Reading a protein interface one change at a time

The target is a Colicin D immunity protein domain-containing protein from Halogeometricum borinquense; the sequence below may be one domain of it. Immunity proteins protect bacteria from the toxins they themselves make.

Target sequence: MENSGRHGNSAGSKKSTCLPQEISENNMAEKTIIKKYINPLQRYTEGEMSASELSTGYLEEFKNESQGFSEETYQILQNMFRKSDAYCEPEIREDVRGSIGEQELLEAATQTIKKLEERLERIDS

The site combines helices with a loop. Leu59, Phe62, Phe81, Ile92 and Val96 offer nonpolar surface, Glu71, Asp85, Glu89, Glu91 and Asp95 carry negative charge, and Lys63, Arg82 and Arg97 carry positive charge. The binder is a 63-residue miniprotein that meets this site mostly through its second helix, with help from its first.

Starting binder sequence: SEELKEAIDEAQAELEELRERFEELLQELKESGFISAREQGEYRDIGSSYFQRIQKFLARLKQ

Predicted complex (target, then binder):
């Protein structure tokens, strides 16, 4: 009668199953996060969303993000967070220190999409 | 009214002073090693969003 012990000695354990699979799962999680942020940014740049809607939505999404990012992805998203935070509608723009307008927000969104897409391609390679 | 606008202006100025004190605290925490530079940036961004939200609200009240 066999008590406890290693029955399934891992005859197939030559493969580094944890490391390659963990890398693949981390890459998929990061790709999922990146795509989640690209979507609203693209809608905004395509005119499907107002600057106010993008600014509000981006701030809430980033503040509530619970998943970790790679440093590169974090820096890209953080920069867009700061731009979204700075956006103000025209009526209050001169009263709020450091505010930006719609043109600056559009430029920031466009650059953020570009950087996120470049990051996505590197993850795929 | 002008009285209300002046009170709001004072509140906005006080909020900016609080923002400055918050930044000073974060810097002290980083220099003491209690938080990392990344944590300093993260806390600054989160705090800034709350300060900015209040500033926008106050600015709208003056319209």
């Amino acid at each position: 009668m066999e008590n406890s012990g290693r029955h399934g000695n891992s005859a197939g354990s030559k493969k580094s199953t944890c490391l390659p699979q963990e890398i693949s799962e981390n890459n998929m999680a990061e790709k999922t996060i990146i795509k989640k942020y690209i979507n609203p940014l693209q809608r905004y740049t395509e005119g499907e969303m107002s600057a106010s809607e993008l600014s509000t939505g981006y701030l809430e999404e980033f503040k509530n993000e619970s998943q970790g990012f790679s440093e590169e992805t974090y820096q890209i998203l953080q920069n867009m967070f700061r731009k979204s935070d700075a956006y103000c509608e025209p009526e209050i723009r001169e009263d709020v220190r450091g505010s930006i307008g719609e043109q600056e927000l559009l430029e920031a969104a466009t650059q953020t999409i570009k950087k996120l897409e470049e990051r996505l391609e590197r993850i795929d390679s | 009214s002008e009285e209300l606008k002046e009170a709001i202006d004072e509140a906005q100025a006080e909020l900016e002073e609080l923002r400055e004190r918050f930044e000073e605290l974060l810097q002290e925490l980083k220099e003491s090693g209690f938080i990392s530079a990344r944590e300093q940036g993260e806390y600054r961004d989160i705090g800034s969003s709350y300060f900015q939200r209040i500033q926008k609200f106050l600015a709208r009240l003056k319209q």

Nothing here has been made or tested in a laboratory: the structures are models, and every effect on binding is a prediction. Each step changes the parent sequence, the best design so far.

Problem: Binder Asp45, on helix 2, hydrogen-bonds to target Gln78 and rests against it. What happens with threonine in place of Asp45?

Solution: Computed binding stays about level, so the parent sequence is kept. Thr45 still hydrogen-bonds to Gln78 and now touches target Phe62 and Phe81. Threonine is polar but also has a methyl group, which probably lets it serve both kinds of neighbor.

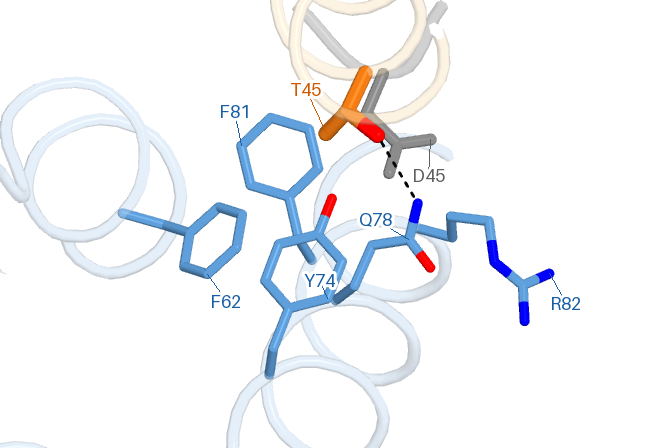
Threonine in place of binder Asp45, with target Phe62, Tyr74, Gln78, Phe81 and Arg82; the old side chain is gray, the new one orange and the target's residues blue. The close-ups each come from a single predicted structure, whose polar contacts are dashed; the discussion ignores those that don't recur across predictions.

Problem: The same position can keep its negative charge on a longer side chain. What does glutamate in place of Asp45 do?

Solution: The calculation sees almost no difference, and the parent sequence stays. Glu45 gives up Gln78 for a salt bridge with target Arg82, while nearby binder Ser49 exchanges its contact with Phe81 for a hydrogen bond to Asp85. The gains and losses seem to offset each other.

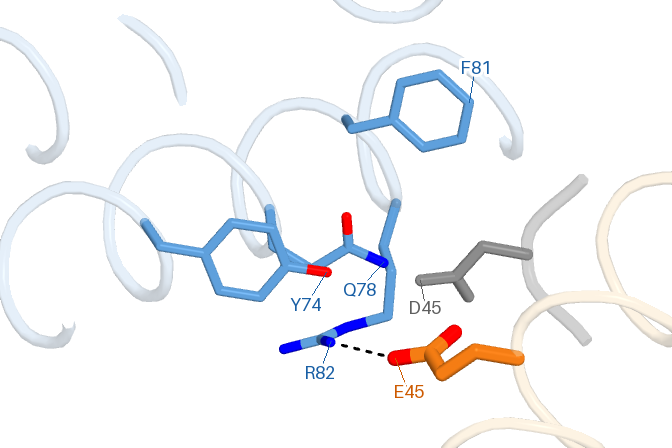
Glutamate in place of binder Asp45, near target Tyr74, Gln78, Phe81 and Arg82.

Problem: On helix 1, binder Gln12 hydrogen-bonds to target Asp95. Would a positive charge do more there, with arginine in place of Gln12?

Solution: This change is disfavored by the calculation and is not carried forward. Opposite charges should attract, yet the model does not place Arg12 reliably, so its contacts cannot explain the loss.

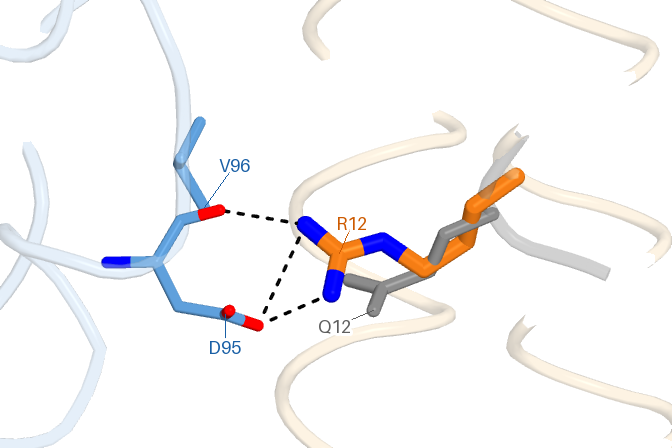
Arginine in place of binder Gln12, near target Asp95 and Val96.

Problem: Binder Ser49, on helix 2, lies against target Phe81. What follows from valine in place of Ser49?

Solution: Computed binding goes up, and Val49 joins the parent sequence. The contact with Phe81 remains, but nonpolar valine probably suits an aromatic ring better than polar serine does. Elsewhere, binder Gln52 gains a hydrogen bond to the backbone of Asp85, and Gln55 reaches Val96.

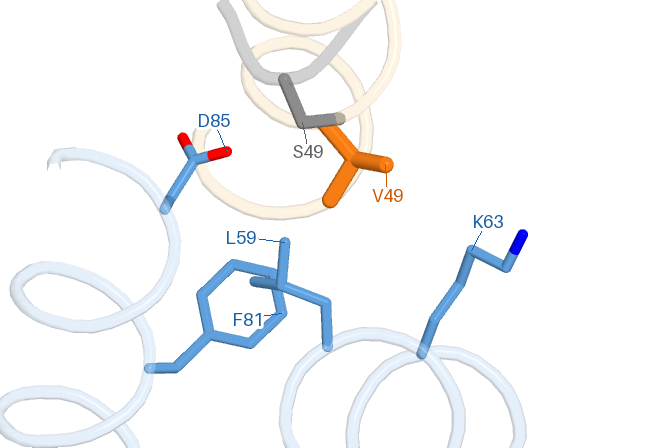
Valine in place of binder Ser49, near target Leu59, Lys63, Phe81 and Asp85.

Problem: Binder Ile46, on helix 2, has no lasting contact with the target. Can a larger aromatic side chain find one, with phenylalanine in place of Ile46?

Solution: It finds contacts, but predicted binding hardly moves and the parent sequence is unchanged. Phe46 meets target Phe62 and Phe81, a natural match of nonpolar rings. Meanwhile Gln55 loses Val96 and Lys56 loses its hydrogen bond to the backbone of Asp85, which may cancel the benefit.

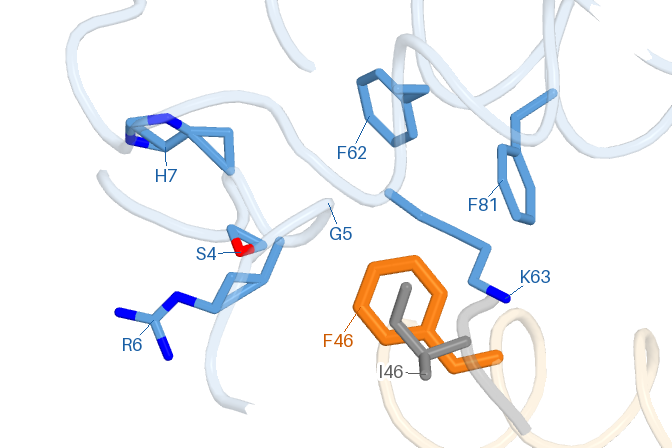
Phenylalanine in place of binder Ile46, near target Ser4, Gly5, Arg6, His7, Phe62, Lys63 and Phe81.

Problem: Four changes now arrive together: valine in place of Ile46, leucine in place of Gln52, isoleucine in place of Arg60 and methionine in place of Gln63. In the parent sequence, Gln52 bonds to the backbone of target Asp85, Arg60 forms a salt bridge with Glu89, and Gln63 touches Ile92. How does the set fare?

Solution: It is predicted to destabilize the complex severely, and none of it is kept. The new side chains have no reliable modelled positions. Losing the positive charge of Arg60 opposite Glu89 may contribute, but the blame cannot be divided among the four.

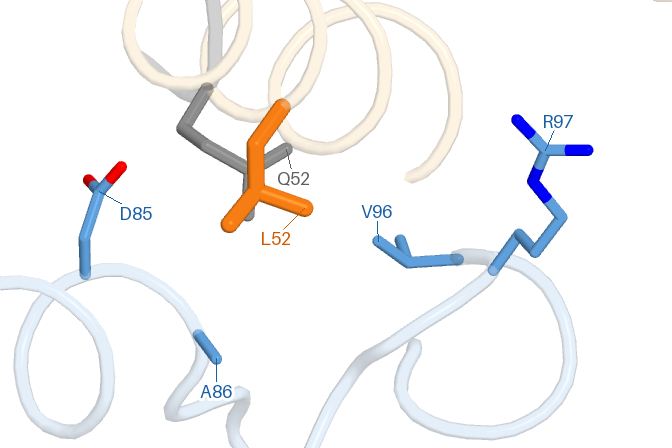
Leucine in place of binder Gln52, near target Asp85, Ala86, Val96 and Arg97.

Problem: With Val49 present, Asp45 bonds to target Gln78 and touches Phe81. What does serine in place of Asp45 do?

Solution: Computed binding drops sharply, so Asp45 stays. Ser45 still bonds to Gln78 and touches both Phe62 and Phe81, and binder Gln63 even gains a bond to the backbone of Glu91. Contacts from Gln55 to Val96 and from Lys56 to the backbone of Asp85 disappear, but the contacts do not account for so large a fall.

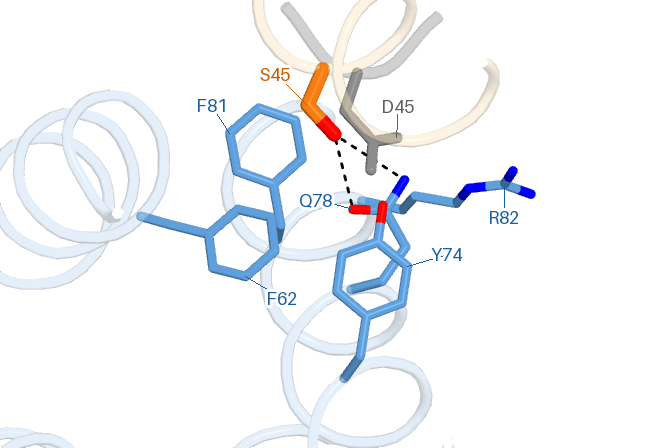
Serine in place of binder Asp45, near target Phe62, Tyr74, Gln78, Phe81 and Arg82.

Problem: Back at helix 1, Gln12 still bonds to target Asp95. What if the side chain is nonpolar, with valine in place of Gln12?

Solution: The calculation disfavors it, and the parent sequence stands. Val12 has no steady contact, presumably because its side chain cannot hydrogen-bond to Asp95. Binder Ala59 and Lys62 also lose their contacts with Asp95, the latter a salt bridge.

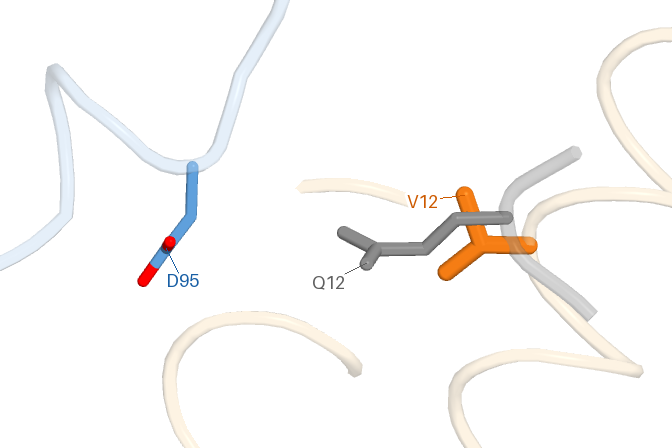
Valine in place of binder Gln12, near target Asp95.

Problem: Binder Lys56, on helix 2, bonds to the backbone of target Asp85 and Tyr87 and lies against Cys88 and Ile92. What happens when its charge is reversed, with glutamate in place of Lys56?

Solution: The complex is predicted to weaken, and Lys56 is retained. Glu56 keeps Cys88 and Ile92 but loses both backbone bonds. A negative charge is likely a poor fit beside Asp85, even though binder Arg53 gains a salt bridge with that residue.

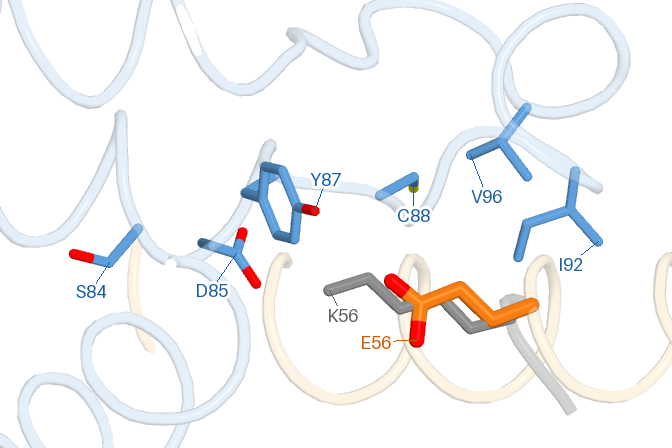
Glutamate in place of binder Lys56, near target Ser84, Asp85, Tyr87, Cys88, Ile92 and Val96.

Problem: Another set combines methionine in place of Leu26, glutamine in place of Asp45, arginine in place of Lys62 and methionine in place of Gln63. Leu26 has no steady target contact, while Lys62 forms a salt bridge with target Asp95. What is the combined effect?

Solution: Predicted binding falls a long way, and the whole set is left behind. None of the four new side chains is placed reliably. Glutamine removes the negative charge at position 45, which may matter, but nothing here separates that change from the other three.

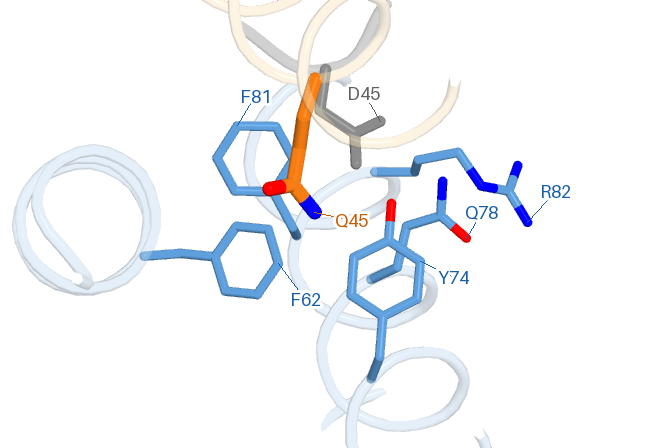
Glutamine in place of binder Asp45, laid onto the earlier design's pose, near target Phe62, Tyr74, Gln78, Phe81 and Arg82.

Problem: Binder Gly41, on helix 2, only grazes target Tyr74 and Gln78. What does glutamate in place of Gly41 bring?

Solution: The change is favored by the calculation, and Glu41 enters the parent sequence. It hydrogen-bonds to Gln78, something glycine has no side chain to do, and Asp45 now touches Arg82. The gain comes despite lost contacts at Glu42, Gln55 and Lys56.

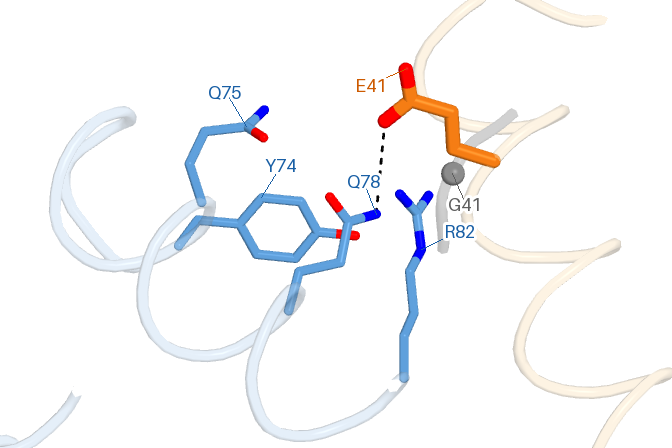
Glutamate in place of binder Gly41, near target Tyr74, Gln75, Gln78 and Arg82.

Problem: In this new setting Asp45 bonds to target Gln78 and forms a salt bridge with Arg82. Does serine in place of Asp45 behave differently beside Glu41?

Solution: Computed binding goes down here too, and Asp45 remains. Ser45 keeps Gln78 and Phe81 but, being uncharged, cannot hold the salt bridge. Glu41 turns to Arg82 and Gln75 and gives up Gln78, which apparently does not make up the loss.

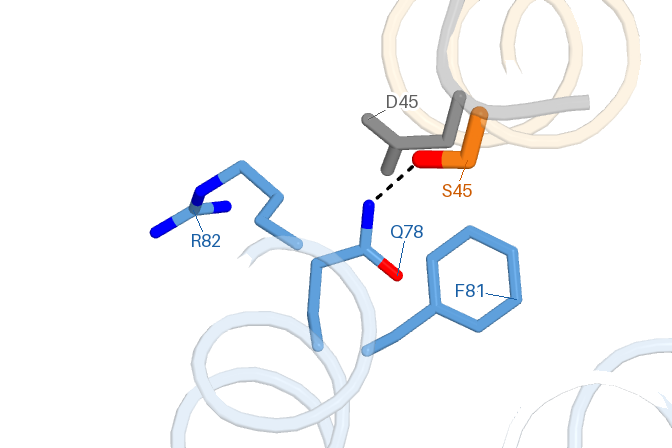
Serine in place of binder Asp45, near target Gln78, Phe81 and Arg82.

Problem: Four helix 2 changes come next: phenylalanine in place of Ile46, methionine in place of Gln52, asparagine in place of Arg53 and arginine in place of Lys56. Arg53 sits near target Lys63, a like charge. What do they do together?

Solution: The set is predicted to stabilize the complex, and all four changes are carried forward. Phe46 touches Phe62, Lys63 and Phe81; Met52 touches Asp85, Ala86 and Val96; Arg56 bonds to the backbone of Asp85 and Tyr87. Asn53 makes no steady contact but removes the like charge. More nonpolar contact may help, though no single change can claim the gain.

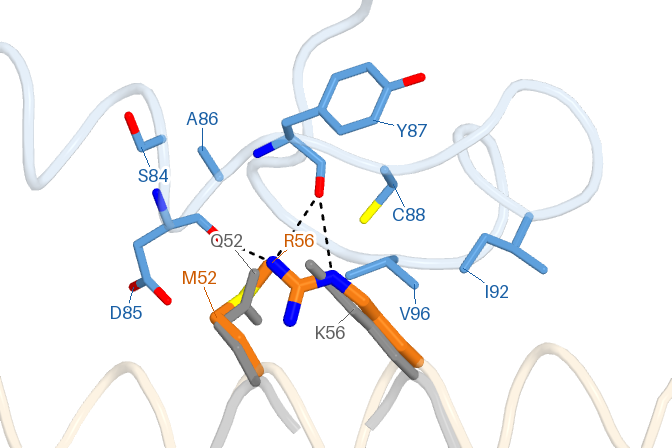
Arginine in place of binder Lys56 and methionine in place of Gln52, near target Ser84, Asp85, Ala86, Tyr87, Cys88, Ile92 and Val96.

Problem: Met52 can now be examined alone. What does lysine in place of Met52 do?

Solution: It is disfavored, and Met52 stays. Lys52 keeps target Val96 but loses Asp85 and Ala86. A charged side chain is probably less at home than methionine beside Ala86 and Val96.

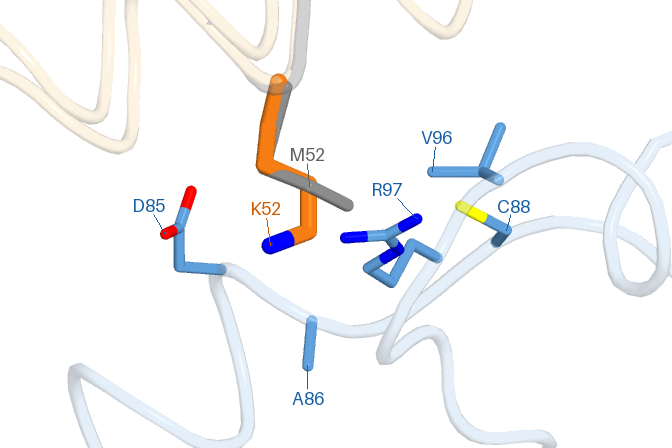
Lysine in place of binder Met52, near target Asp85, Ala86, Cys88, Val96 and Arg97.

Problem: Binder Arg19, on helix 1, has no steady contact with the target. Does glutamine in place of Arg19 matter?

Solution: Hardly at all: computed binding is about unchanged, and the parent sequence is kept. Gln19 makes no steady contact either, which fits the flat result.

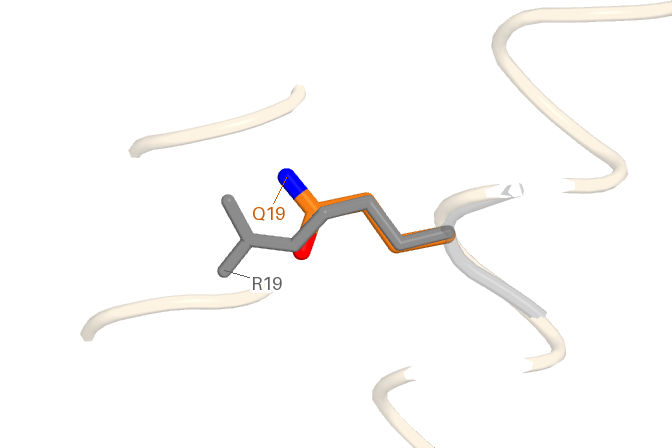
Glutamine in place of binder Arg19, with no target residue close enough to be drawn.

Problem: Now glutamine replaces Arg38, lysine replaces Glu41, aspartate replaces Glu42 and valine replaces Met52. Arg38 forms a salt bridge with target Glu71, and Glu41 bonds to Gln78. Does the interface tolerate all this?

Solution: Predicted binding collapses, and the parent sequence is untouched. Gln38 and Asp42 have no steady contacts, Lys41 puts a positive charge near Arg82, and Val52 leaves its old neighbors for Gly98. Lost and mismatched charges are a likely cause, but the shares are unknown.

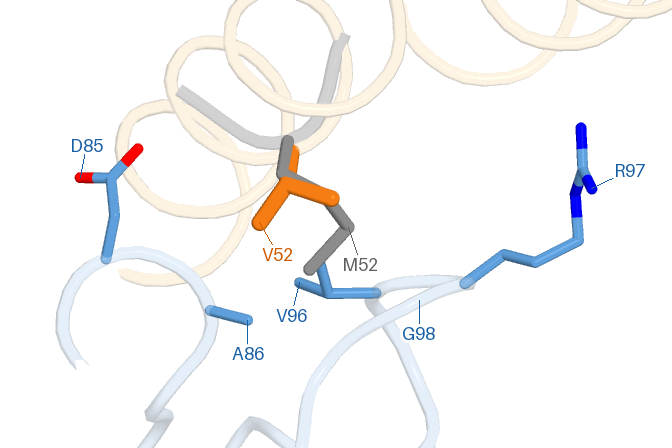
Valine in place of binder Met52, with the old binder laid onto the new pose, near target Asp85, Ala86, Val96, Arg97 and Gly98.

Problem: The next set puts glutamate in place of Gln12, aspartate in place of Glu16, lysine in place of Gln55 and glutamine in place of Arg60. Glu16 touches target Arg97, and Arg60 pairs with Glu89. What is the result?

Solution: Computed binding declines, and the four are dropped. Glu12 and Asp16 lose their contacts, Lys55 still only brushes Val96, and Gln60 loses the salt bridge. A negative charge at position 12 probably sits badly near Asp95, but the set does not isolate it.

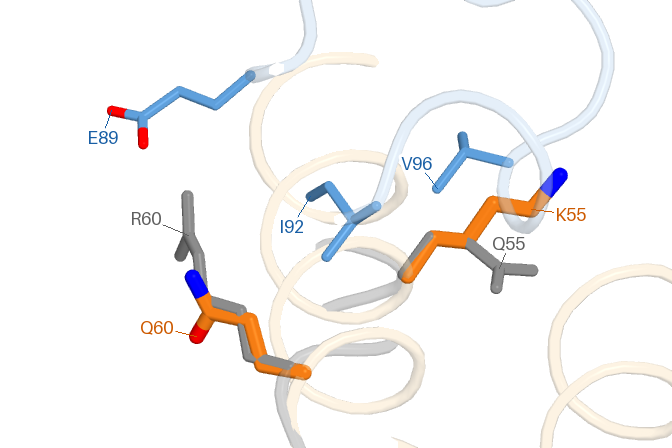
Glutamine in place of binder Arg60 and lysine in place of Gln55, near target Glu89, Ile92 and Val96.

The best design is therefore the parent sequence that entered this last step. It carries Glu41, Phe46, Val49, Met52, Asn53 and Arg56, and its predicted binding is far better than the starting design's.

Final binder sequence: SEELKEAIDEAQAELEELRERFEELLQELKESGFISAREQEEYRDFGSVYFMNIQRFLARLKQ

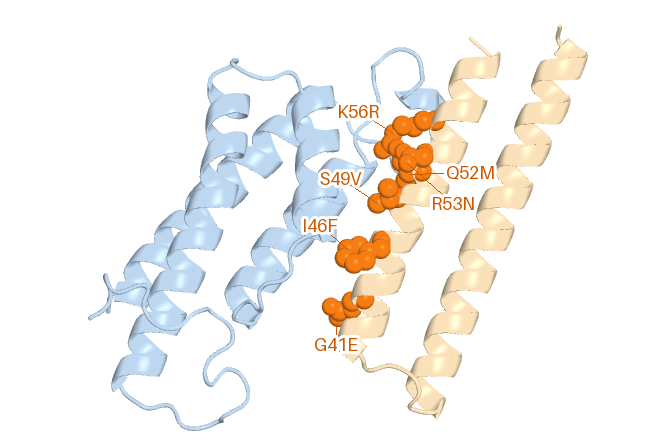
The whole final complex, with the target pale blue, the binder pale orange and the side chains that differ from the start shown as orange spheres.

What does this target want from a binder? The predictions favor a second helix with nonpolar side chains facing the target's nonpolar patches. Valine at 49 beats serine opposite Phe81, and methionine at 52 beats lysine near Ala86 and Val96. Phenylalanine at 46 is neutral alone but belongs to a favorable set, so its own value stays open.

Around that core, polar and charged side chains need the right partners. Glutamate at 41 improves on glycine near Gln78. Aspartate at 45 is a sound choice near Gln78 and Arg82: serine loses twice, although threonine and glutamate were about equal to it in the starting design. Position 56 favors a positive charge; glutamate does worse, while arginine appears only within a favorable set. On helix 1, glutamine at 12 suits Asp95, and neither arginine nor valine replaces it well.

Arg38 opposite Glu71, Arg60 opposite Glu89 and Lys62 opposite Asp95 look worth keeping, though they were altered only within unfavorable sets. The predictions advise against reversing the charge at 56, placing lysine at 52, or replacing several contact residues at once. Position 19, away from the interface, appears free to vary.